The surface that this binder covers is a largely helical face of a hemerythrin-like domain-containing protein from Endozoicomonas montiporae. Methionines, phenylalanines and leucines give it hydrophobic patches, mixed with glutamines and charged side chains. The binder is a 94-residue minibinder that lays two helices across it.

The target sequence: MDNALYIVWDEDEATGIPVIDEQYRSMVSMINTLYYFIGQDRGDEFLKPVMKMVEQFALLHFATQEEMMLQTGYEQLDEHRKMHQTLLENARQILYEQATPEGAIRALRFLSQWWRKHMNGEDKKFVEHCRKHGEFINAWNAV

The starting binder: EKVSLKDFLRSLKGAVRYFIKYVRKIIDRDKDNSGSGGIKIIKFIAFLMALLDLLMHMLDYADDLSPSERRFVEKLIDFVEDAIRRHQRRLKRQ

Backbone model:
Amino acid sequence: MDNALYIVWDEDEATGIPVIDEQYRSMVSMINTLYYFIGQDRGDEFLKPVMKMVEQFALLHFATQEEMMLQTGYEQLDEHRKMHQTLLENARQILYEQATPEGAIRALRFLSQWWRKHMNGEDKKFVEHCRKHGEFINAWNAV
Amino acid sequence: EKVSLKDFLRSLKGAVRYFIKYVRKIIDRDKDNSGSGGIKIIKFIAFLMALLDLLMHMLDYADDLSPSERRFVEKLIDFVEDAIRRHQRRLKRQ
């Protein structure tokens, strides 16, 4: 199995915003769960439980992140919503289809690519925005 | 195979703990915005039930759990079940 599909969380990737960093660690853990079971030749057995967890996490996490973007007037909110919708739509499609070992690998590739795009593109802009609104975001983290 | 099962389970437990704290704070913040706290509780319970299903799959299908790994998964299941019960009670009070 391709080791590039395993996501290494690195402190250089941390935003310094605790609520965002904890949610990032959660996403990495969920993606790497599928990687782990594929490596055990059990990808088809665990594909749907993992994807259900991803779907439910996404519904909660993205609602939180989008609320922060709305409350601070983040201009790229619509672009972020599109990326979040793509994850949810693909997760639901995977949950609908028959689970196969090949399907599990395709799902892992999708999640890894989605994570890279989310992390390296859209969230860098949001991190800069959050730094301009530091007192408001810190109050969010304290909640 | 750079991630051991034990390290993965610890990371997942950390994520669950974070979301429990987060949902609790959201509910407290949204007291004055009636209705929206109940929807967030429902979504959080759905996540916890999906996580519980995954943990139970691990016990049923993973042949290679050591006794300590099995005990850790069982403790995490208990933790998640307790969280589900607590948040179901909060939903009833909404």
């Amino acid at each position: 199995m391709d080791n590039a599909l395993y996501i290494v969380w690195d402190e250089d990737e941390a935003t310094g915003i605790p609520v965002i960093d904890e949610q990032y660690r959660s996403m990495v853990s969920m993606i790497n769960t599928l990687y782990y079971f594929i490596g055990q030749d059990r990808g088809d057995e665990f594909l749907k439980p993992v994807m259900k967890m991803v779907e439910q996490f996404a519904l909660l996490h993205f609602a939180t992140q989008e609320e922060m973007m709305l409350q601070t007037g983040y201009e790229q909110l619509d672009e972020h919503r599109k990326m979040h919708q793509t994850l949810l739509e693909n997760a639901r499609q995977i949950l609908y289809e028959q689970a196969t070992p090949e399907g599990a690998i395709r799902a892992l590739r999708f999640l890894s690519q989605w994570w890279r795009k989310h992390m390296n593109g859209e969230d860098k802009k949001f991190v800069e925005h959050c730094r301009k609104h530091g007192e408001f975001i810190n109050a969010w983290n304290a909640v | 195979e750079k991630v051991s099962l034990k390290d993965f389970l610890r990371s997942l437990k950390g994520a669950v703990r974070y979301f429990i704290k987060y949902v609790r704070k959201i509910i407290d913040r949204d007291k004055d915005n009636s209705g929206s706290g109940g929807i967030k509780i429902i979504k959080f319970i759905a996540f916890l039930m999906a996580l519980l299903d995954l943990l139970m799959h691990m016990l049923d299908y993973a042949d290679d759990l050591s006794p300590s790994e099995r005990r850790f998964v069982e403790k995490l299941i208990d933790f998640v079940e307790d969280a589900i019960r607590r948040h179901q009670r909060r939903l009833k009070r909404q």

The binder's first helix runs from the target's Y36 and T33, past F57 and L60, to W140. Its second helix returns from the target's E67, over M53, to P49 and F46, and the following loop meets the target's R42.

Every structure and binding outcome here is computed by a predictive model, and none is measured. Each trial makes several replacements in the working design, the best binder so far, which at first is the starting sequence.

Trial 1 makes K43->R/H57->Q, and predicted binding is reduced. Both positions are in the second helix, where K43 has no steady partner and H57 rests against the target's F46 and P49. Losing the histidine ring is the likelier cause, but the variant cannot be placed reliably on the target, so its new contacts are unknown.

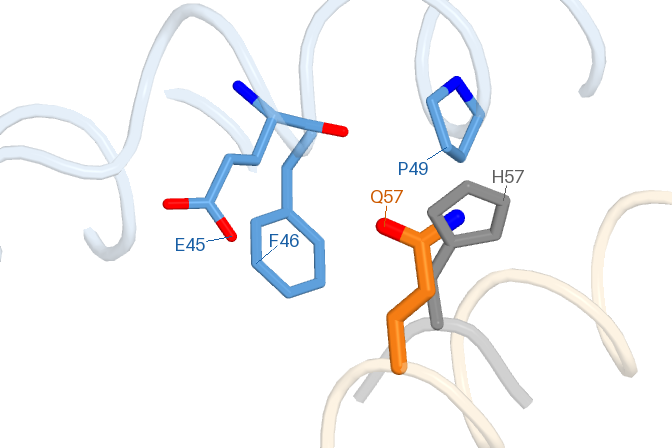
H57->Q beside the target's E45, F46 and P49, with the old side chain in gray, the new one in orange and target residues in blue. Dashes in these pictures mark polar contacts in a single prediction; the discussion ignores those that don't recur across predictions.

Trial 2, Y18->Q/Y22->K/R29->I, brings a large predicted loss. Along the first helix, Y18 covers the target's V19 and E22, Y22 meets its T64 and W140, and R29 touches W140 while forming a salt bridge with its E67. Two aromatic rings and a charge pair go at once, and no clear binding position remains to show which matters most.

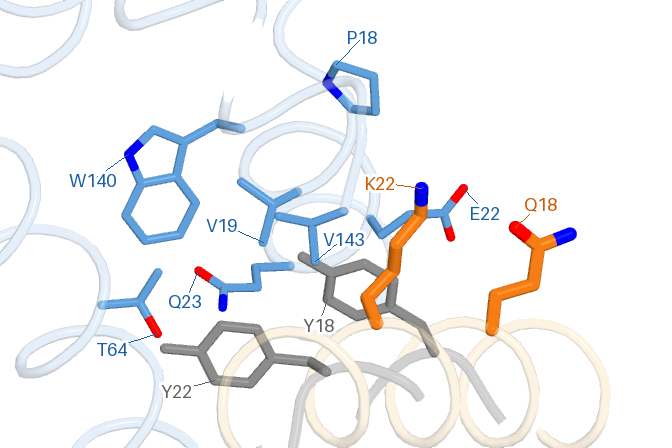
Y22->K and Y18->Q, with the target's V19, E22, T64 and W140.

With V3->K/Y18->I/Y61->M, trial 3 ranks lower. The binder's loop residue V3 normally touches the target's Y6, while Y61, in another loop, leans on the target's F46 and makes a backbone hydrogen bond to its R42. Both loops change along with the ring at binder position 18, and the resulting complex is too uncertain to separate the effects.

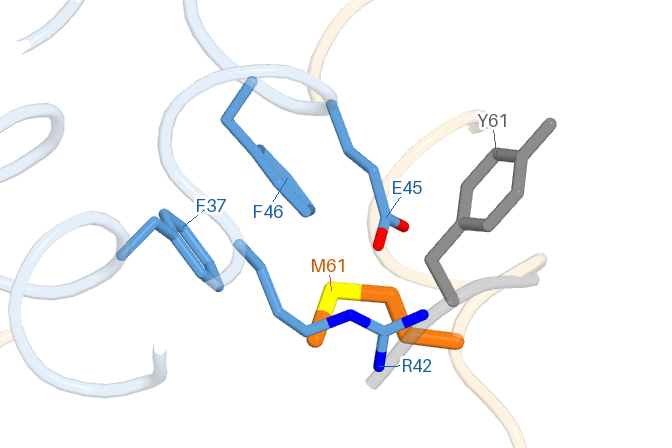
Y61->M near the target's F37, R42, E45 and F46.

In trial 4, V23->A/K40->A/L51->R, the modelled interface deteriorates sharply. The binder's V23 only grazes the target's L60, but K40 pairs with its E67 and L51 sits against its M53. The variant finds no convincing placement. Putting a charge against methionine could be costly, as could removing the salt bridge.

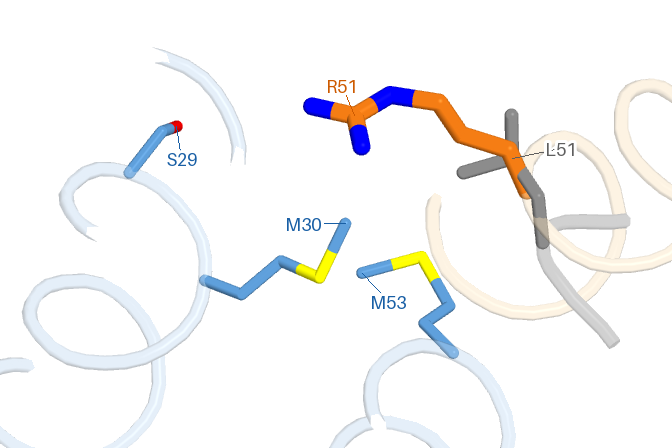
L51->R with the target's S29, M30 and M53.

Trial 5 makes M49->E/D64->S, and predicted binding is improved. Binder position 49 has no steady target contact before or after, and loop position 64 merely trades a faint touch on the target's Q40 for one on R42. Elsewhere, the binder's K21 and A46 gain contacts with the target's V143 and Q56, respectively. The local contacts do not explain the gain. Both replacements enter the working design.

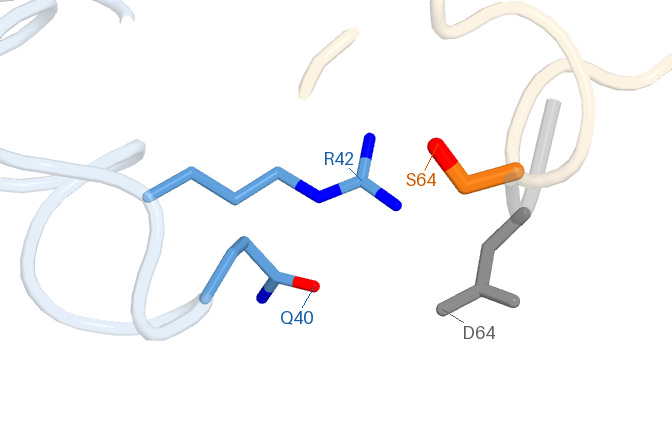
D64->S beside the target's Q40 and R42.

Trial 6, Y18->W/L54->G, ranks far lower than this new working design. The binder's Y18 had been hydrogen bonding to the backbone of the target's V19, and L54 had nestled among the target's F46, P49 and M53. Glycine removes that hydrophobic side chain and tends to loosen helices, a plausible cause, though there is no dependable structure in which to judge it or the tryptophan.

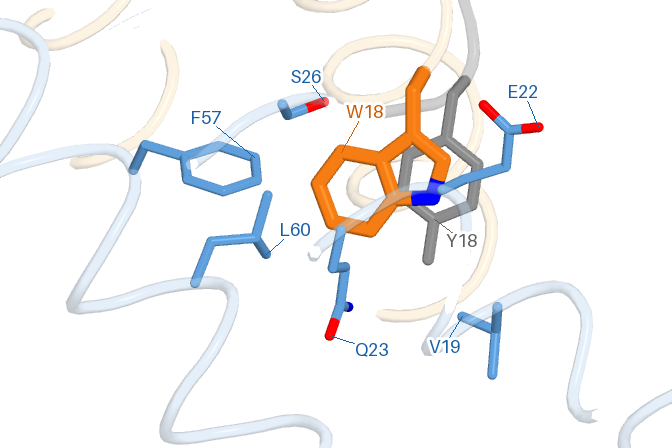
Y18->W near the target's V19, E22, Q23 and S26.

F8->W/L12->Q/K25->V, in trial 7, produces a large predicted loss. These first-helix residues originally touch the target's T33, M53 and V143, in that order. How the variant would sit is unresolved. A larger ring may crowd the target's T33, and a polar amide may suit its M53 less well than leucine does.

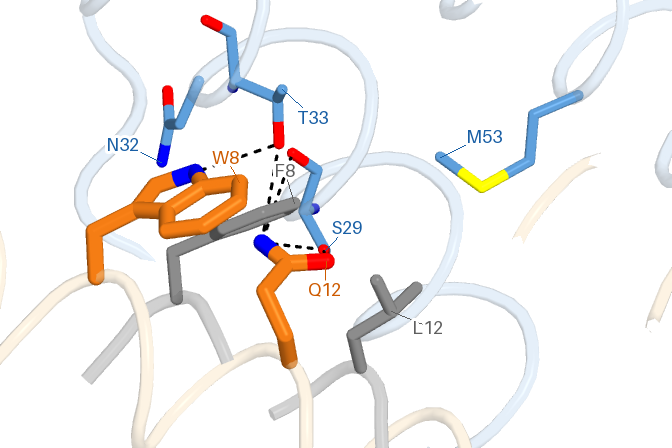
F8->W and L12->Q with the target's S29, N32, T33 and M53.

Trial 8 introduces E1->Q/F8->M/L54->A, and predicted binding is greatly reduced. The binder's E1 hardly reaches the target's Y6, so suspicion falls on the other two changes. Methionine gives up the ring against the target's T33, and alanine is probably too short to span its F46, P49 and M53. No reliable complex emerges.

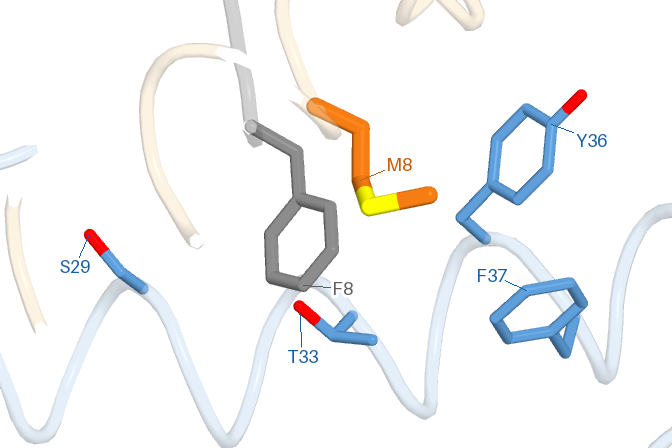
F8->M among the target's S29, T33, Y36 and F37.

With K40->W/L54->K in trial 9, the modelled interface deteriorates badly. The binder loses its charged partner for the target's E67 and gains a charge facing the nonpolar patch around the target's P49. Either could explain why it no longer settles into a clear position.

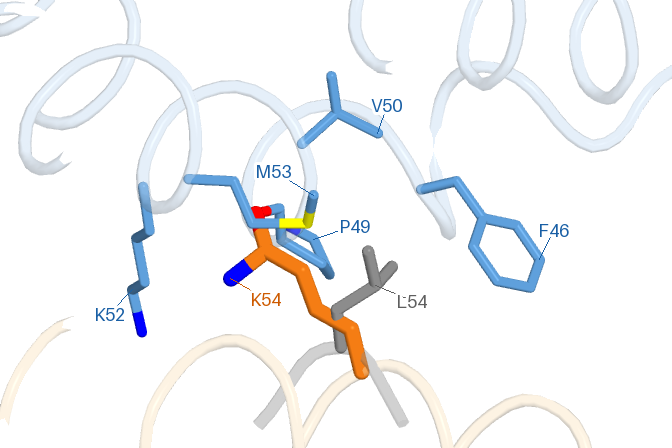
L54->K with the target's F46, P49, V50, K52 and M53.

Trial 10, F19->L/V23->A/K43->Q, leaves predicted binding essentially unchanged. The binder's F19 touches the target's F57 and L60, whereas leucine keeps only F57. Alanine drops a faint contact, and binder position 43 stays marginal. The binder's K21 also leaves the target's V143, and its D63 loses a salt bridge to R42. These contacts seem dispensable here, but without a gain the working design stays as it is.

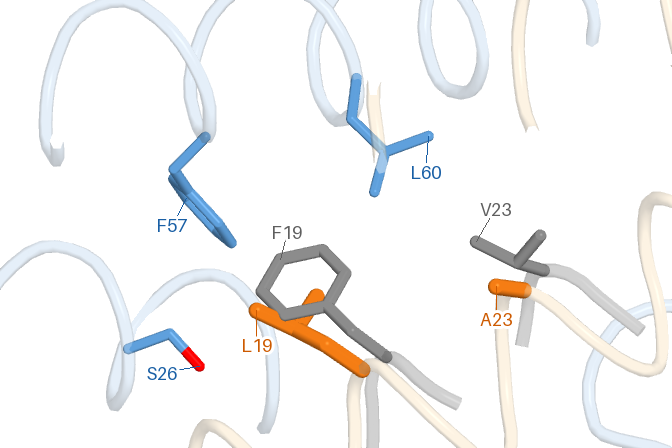
F19->L and V23->A near the target's S26, F57 and L60.

Trial 11 pairs F8->S/H57->I and ranks much lower. One ring is taken from the target's T33 and another from its F46 and P49, leaving the binder's placement uncertain. Both positions have figured in earlier losses, which suggests that their rings matter, although neither has been changed alone.

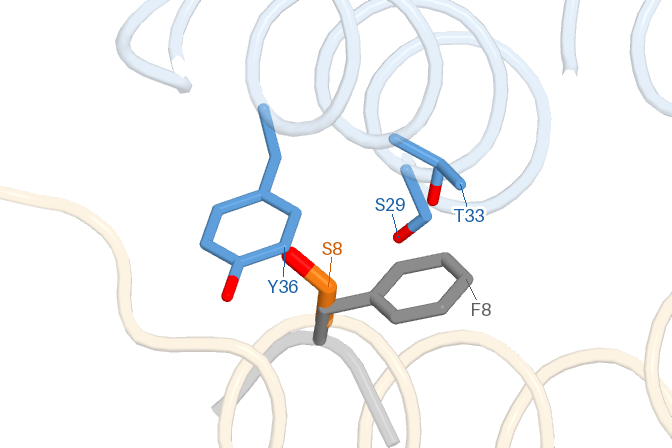
F8->S beside the target's S29, T33 and Y36.

Y18->P/Y61->H, in trial 12, ranks about level with the working design and is not kept. Proline gives up the hydrogen bond and packing at the target's V19 and just brushes E22. Histidine leaves the target's F46, stays against E45 and makes a backbone hydrogen bond to R42. The binder's A15 gains a backbone hydrogen bond to the target's S26, while the K21 and D63 contacts lapse again. Tolerance of proline, usually awkward in a helix, suggests that the binder's Y18 is not essential.

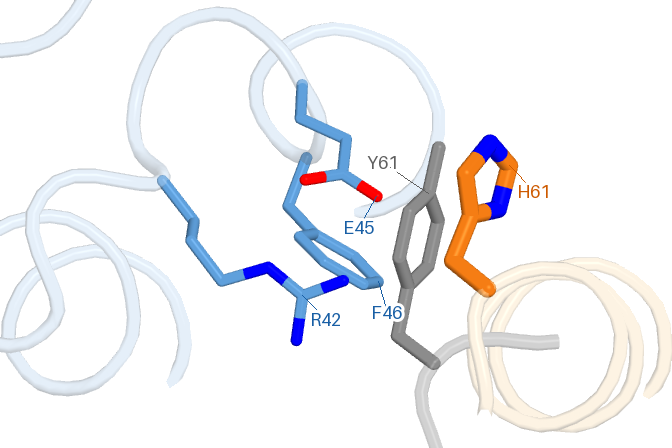
Y61->H with the target's R42, E45 and F46.

Trial 13 makes Y22->N/A46->S/L54->Y, for a large predicted loss. In the working design, Y22 spans the target's V19, T64 and W140, and A46 touches its Q56. Asparagine offers much less surface than tyrosine, while tyrosine may be too bulky for the leucine's place beside the target's P49. With no trustworthy arrangement for the variant, both ideas remain inferences.

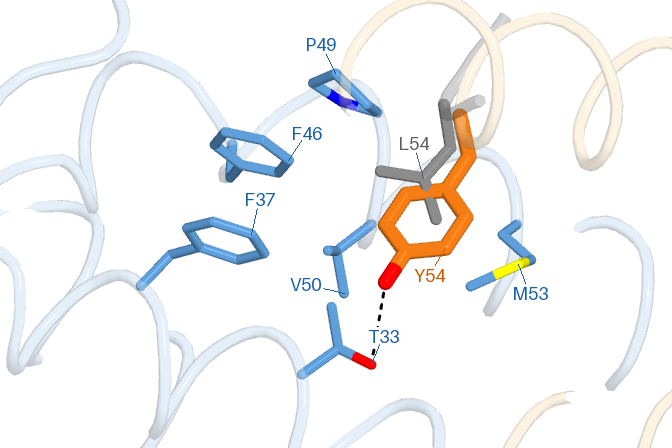
L54->Y among the target's F37, F46, P49, V50 and M53.

After Y18->T/A46->T in trial 14, predicted binding is about the same. The binder's T18 keeps contact with the target's E22 but releases V19, and T46 still meets the target's Q56. A hydrogen bond from the binder's S11 to the target's S29 disappears. Position 18 again seems to manage without a ring, but neither replacement is carried forward.

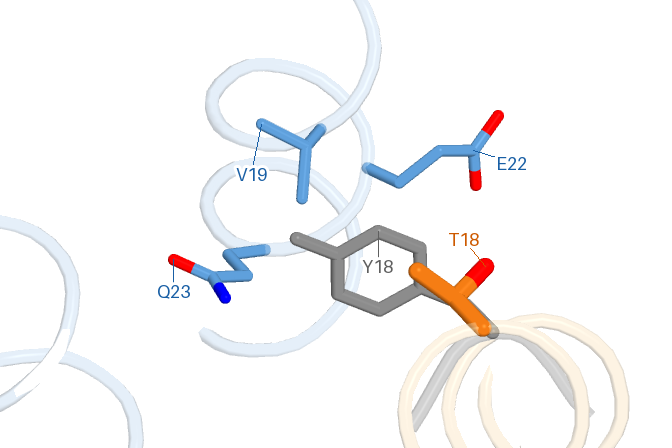
Y18->T beside the target's V19, E22 and Q23.

Trial 15, L5->N/L54->K, sharply reduces predicted binding. The binder's L5 had rested on the target's Y36, and L54 on its F46, P49 and M53. Both hydrophobic residues become polar, and the new contacts cannot be established. Lysine at binder position 54 has now accompanied a large loss with two different partners, suggesting that charge is unwelcome there.

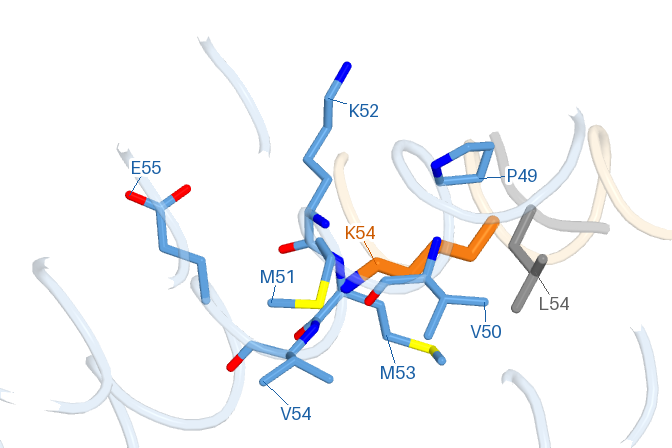
L54->K, with the variant laid onto the earlier design's pose, near the target's P49, V50, K52 and M53.

Trial 16 makes F19->H/K21->F/L51->F, and the modelled interface improves greatly. Histidine keeps the old contacts with the target's F57 and L60 and adds packing and a hydrogen bond with Q23, so a polar ring seems well suited to this mixed site. The binder's F21 and F51 keep their predecessors' target partners, V143 and M53, but present broader nonpolar faces.

Elsewhere, the binder's L12, K40 and K43 gain contacts with the target's M30, L60 and L59, respectively. Its Y61 leaves the target's F46, and its D63 loses the salt bridge to R42. No single replacement can take the credit, and all three join the working design.

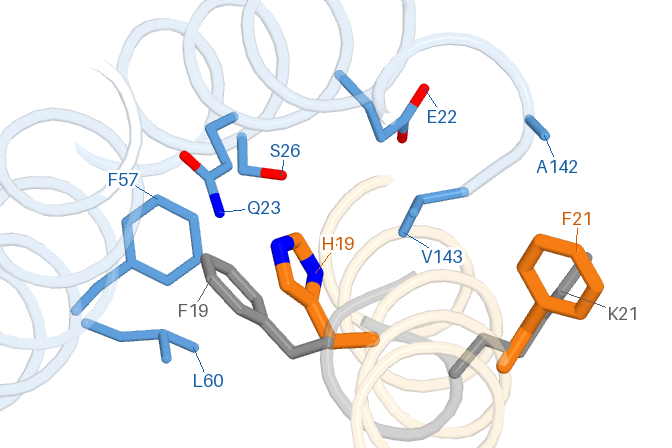
F19->H and K21->F with the target's Q23, F57, L60 and V143.

Trial 17, K25->F/R29->M/A46->G, shows no clear predicted gain or loss against that design. Phenylalanine touches the target's V143 as lysine did, and glycine only skims its Q56. Methionine gives up both the salt bridge to the target's E67 and the contact with W140, while the binder's K40 takes over from K43 against the target's A63. The binder's R29 appears expendable in this setting, but the replacements are not adopted.

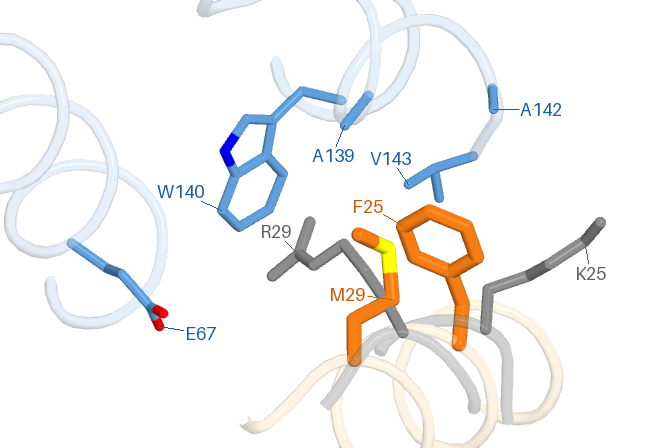
K25->F and R29->M near the target's E67, W140, A142 and V143.

With K25->F/L54->V in trial 18, predicted binding is effectively unchanged, and the working design stands. Valine loses the target's F46 but holds P49, V50 and M53, so a smaller branched hydrophobe apparently covers enough of the patch. The binder's F25 stays on the target's V143, joined there by Y18, while its R29 slips off the target's W140.

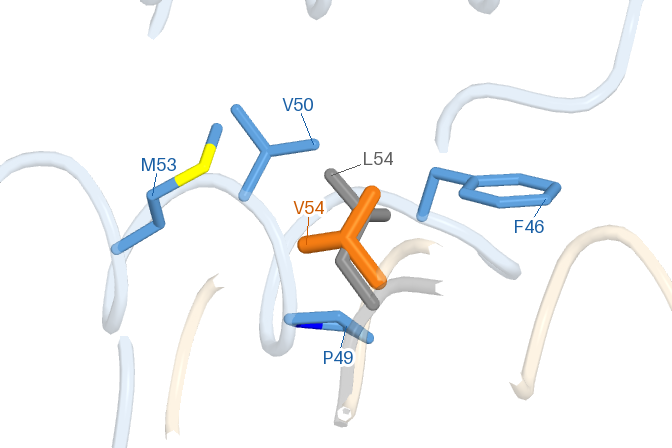
L54->V with the target's F46, P49, V50 and M53.

The best design overall is the one from trial 16. It carries F19->H/K21->F/M49->E/L51->F/D64->S, ranks far higher than the start and has a confidently predicted interface.

Its sequence: EKVSLKDFLRSLKGAVRYHIFYVRKIIDRDKDNSGSGGIKIIKFIAFLEAFLDLLMHMLDYADSLSPSERRFVEKLIDFVEDAIRRHQRRLKRQ

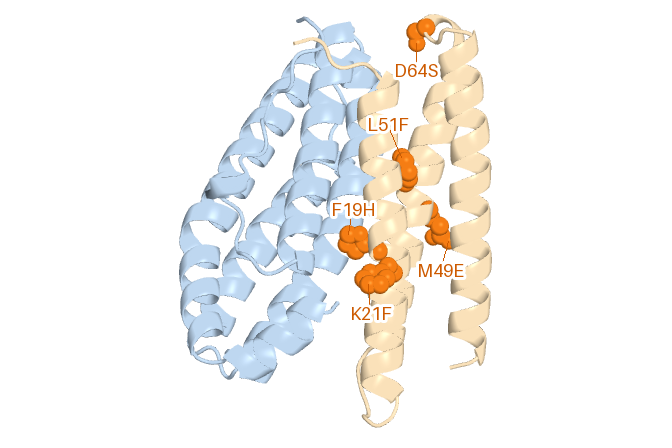
The whole final complex, with the target in pale blue, the binder in pale orange and side chains that differ from the start as orange spheres.

The predictions favor a binder that covers this target's hydrophobic patches with well-sized nonpolar side chains. In the final model, the binder's L12, F47, A50, F51 and L54 gather around the target's M53, though F47 and A50 were never varied. Binder position 54 appears to want a medium, branched hydrophobe. Leucine serves, as does valine in the final design, while glycine, alanine, lysine and tyrosine appear only in large predicted losses, always alongside other replacements.

Rings are favored around that center: the binder's F8 near the target's N32 and Y36, Y22 against its T64 and W140, and H57 over its F46 and P49. The largest predicted gain combines a hydrogen-bonding histidine at binder position 19, facing the target's Q23, with phenylalanines at 21 and 51. The binder's K40, paired with the target's E67, is worth keeping, although its removal was never separated from other risky changes.

Binder positions 18, 23, 25, 29, 43, 46 and 61 each accept at least one alternative with little predicted effect, even where a contact is lost. What the predictions discourage is putting charged or polar groups at binder positions 5, 12, 51 and 54, making position 54 much smaller or larger, and exchanging the rings at 8, 22 and 57.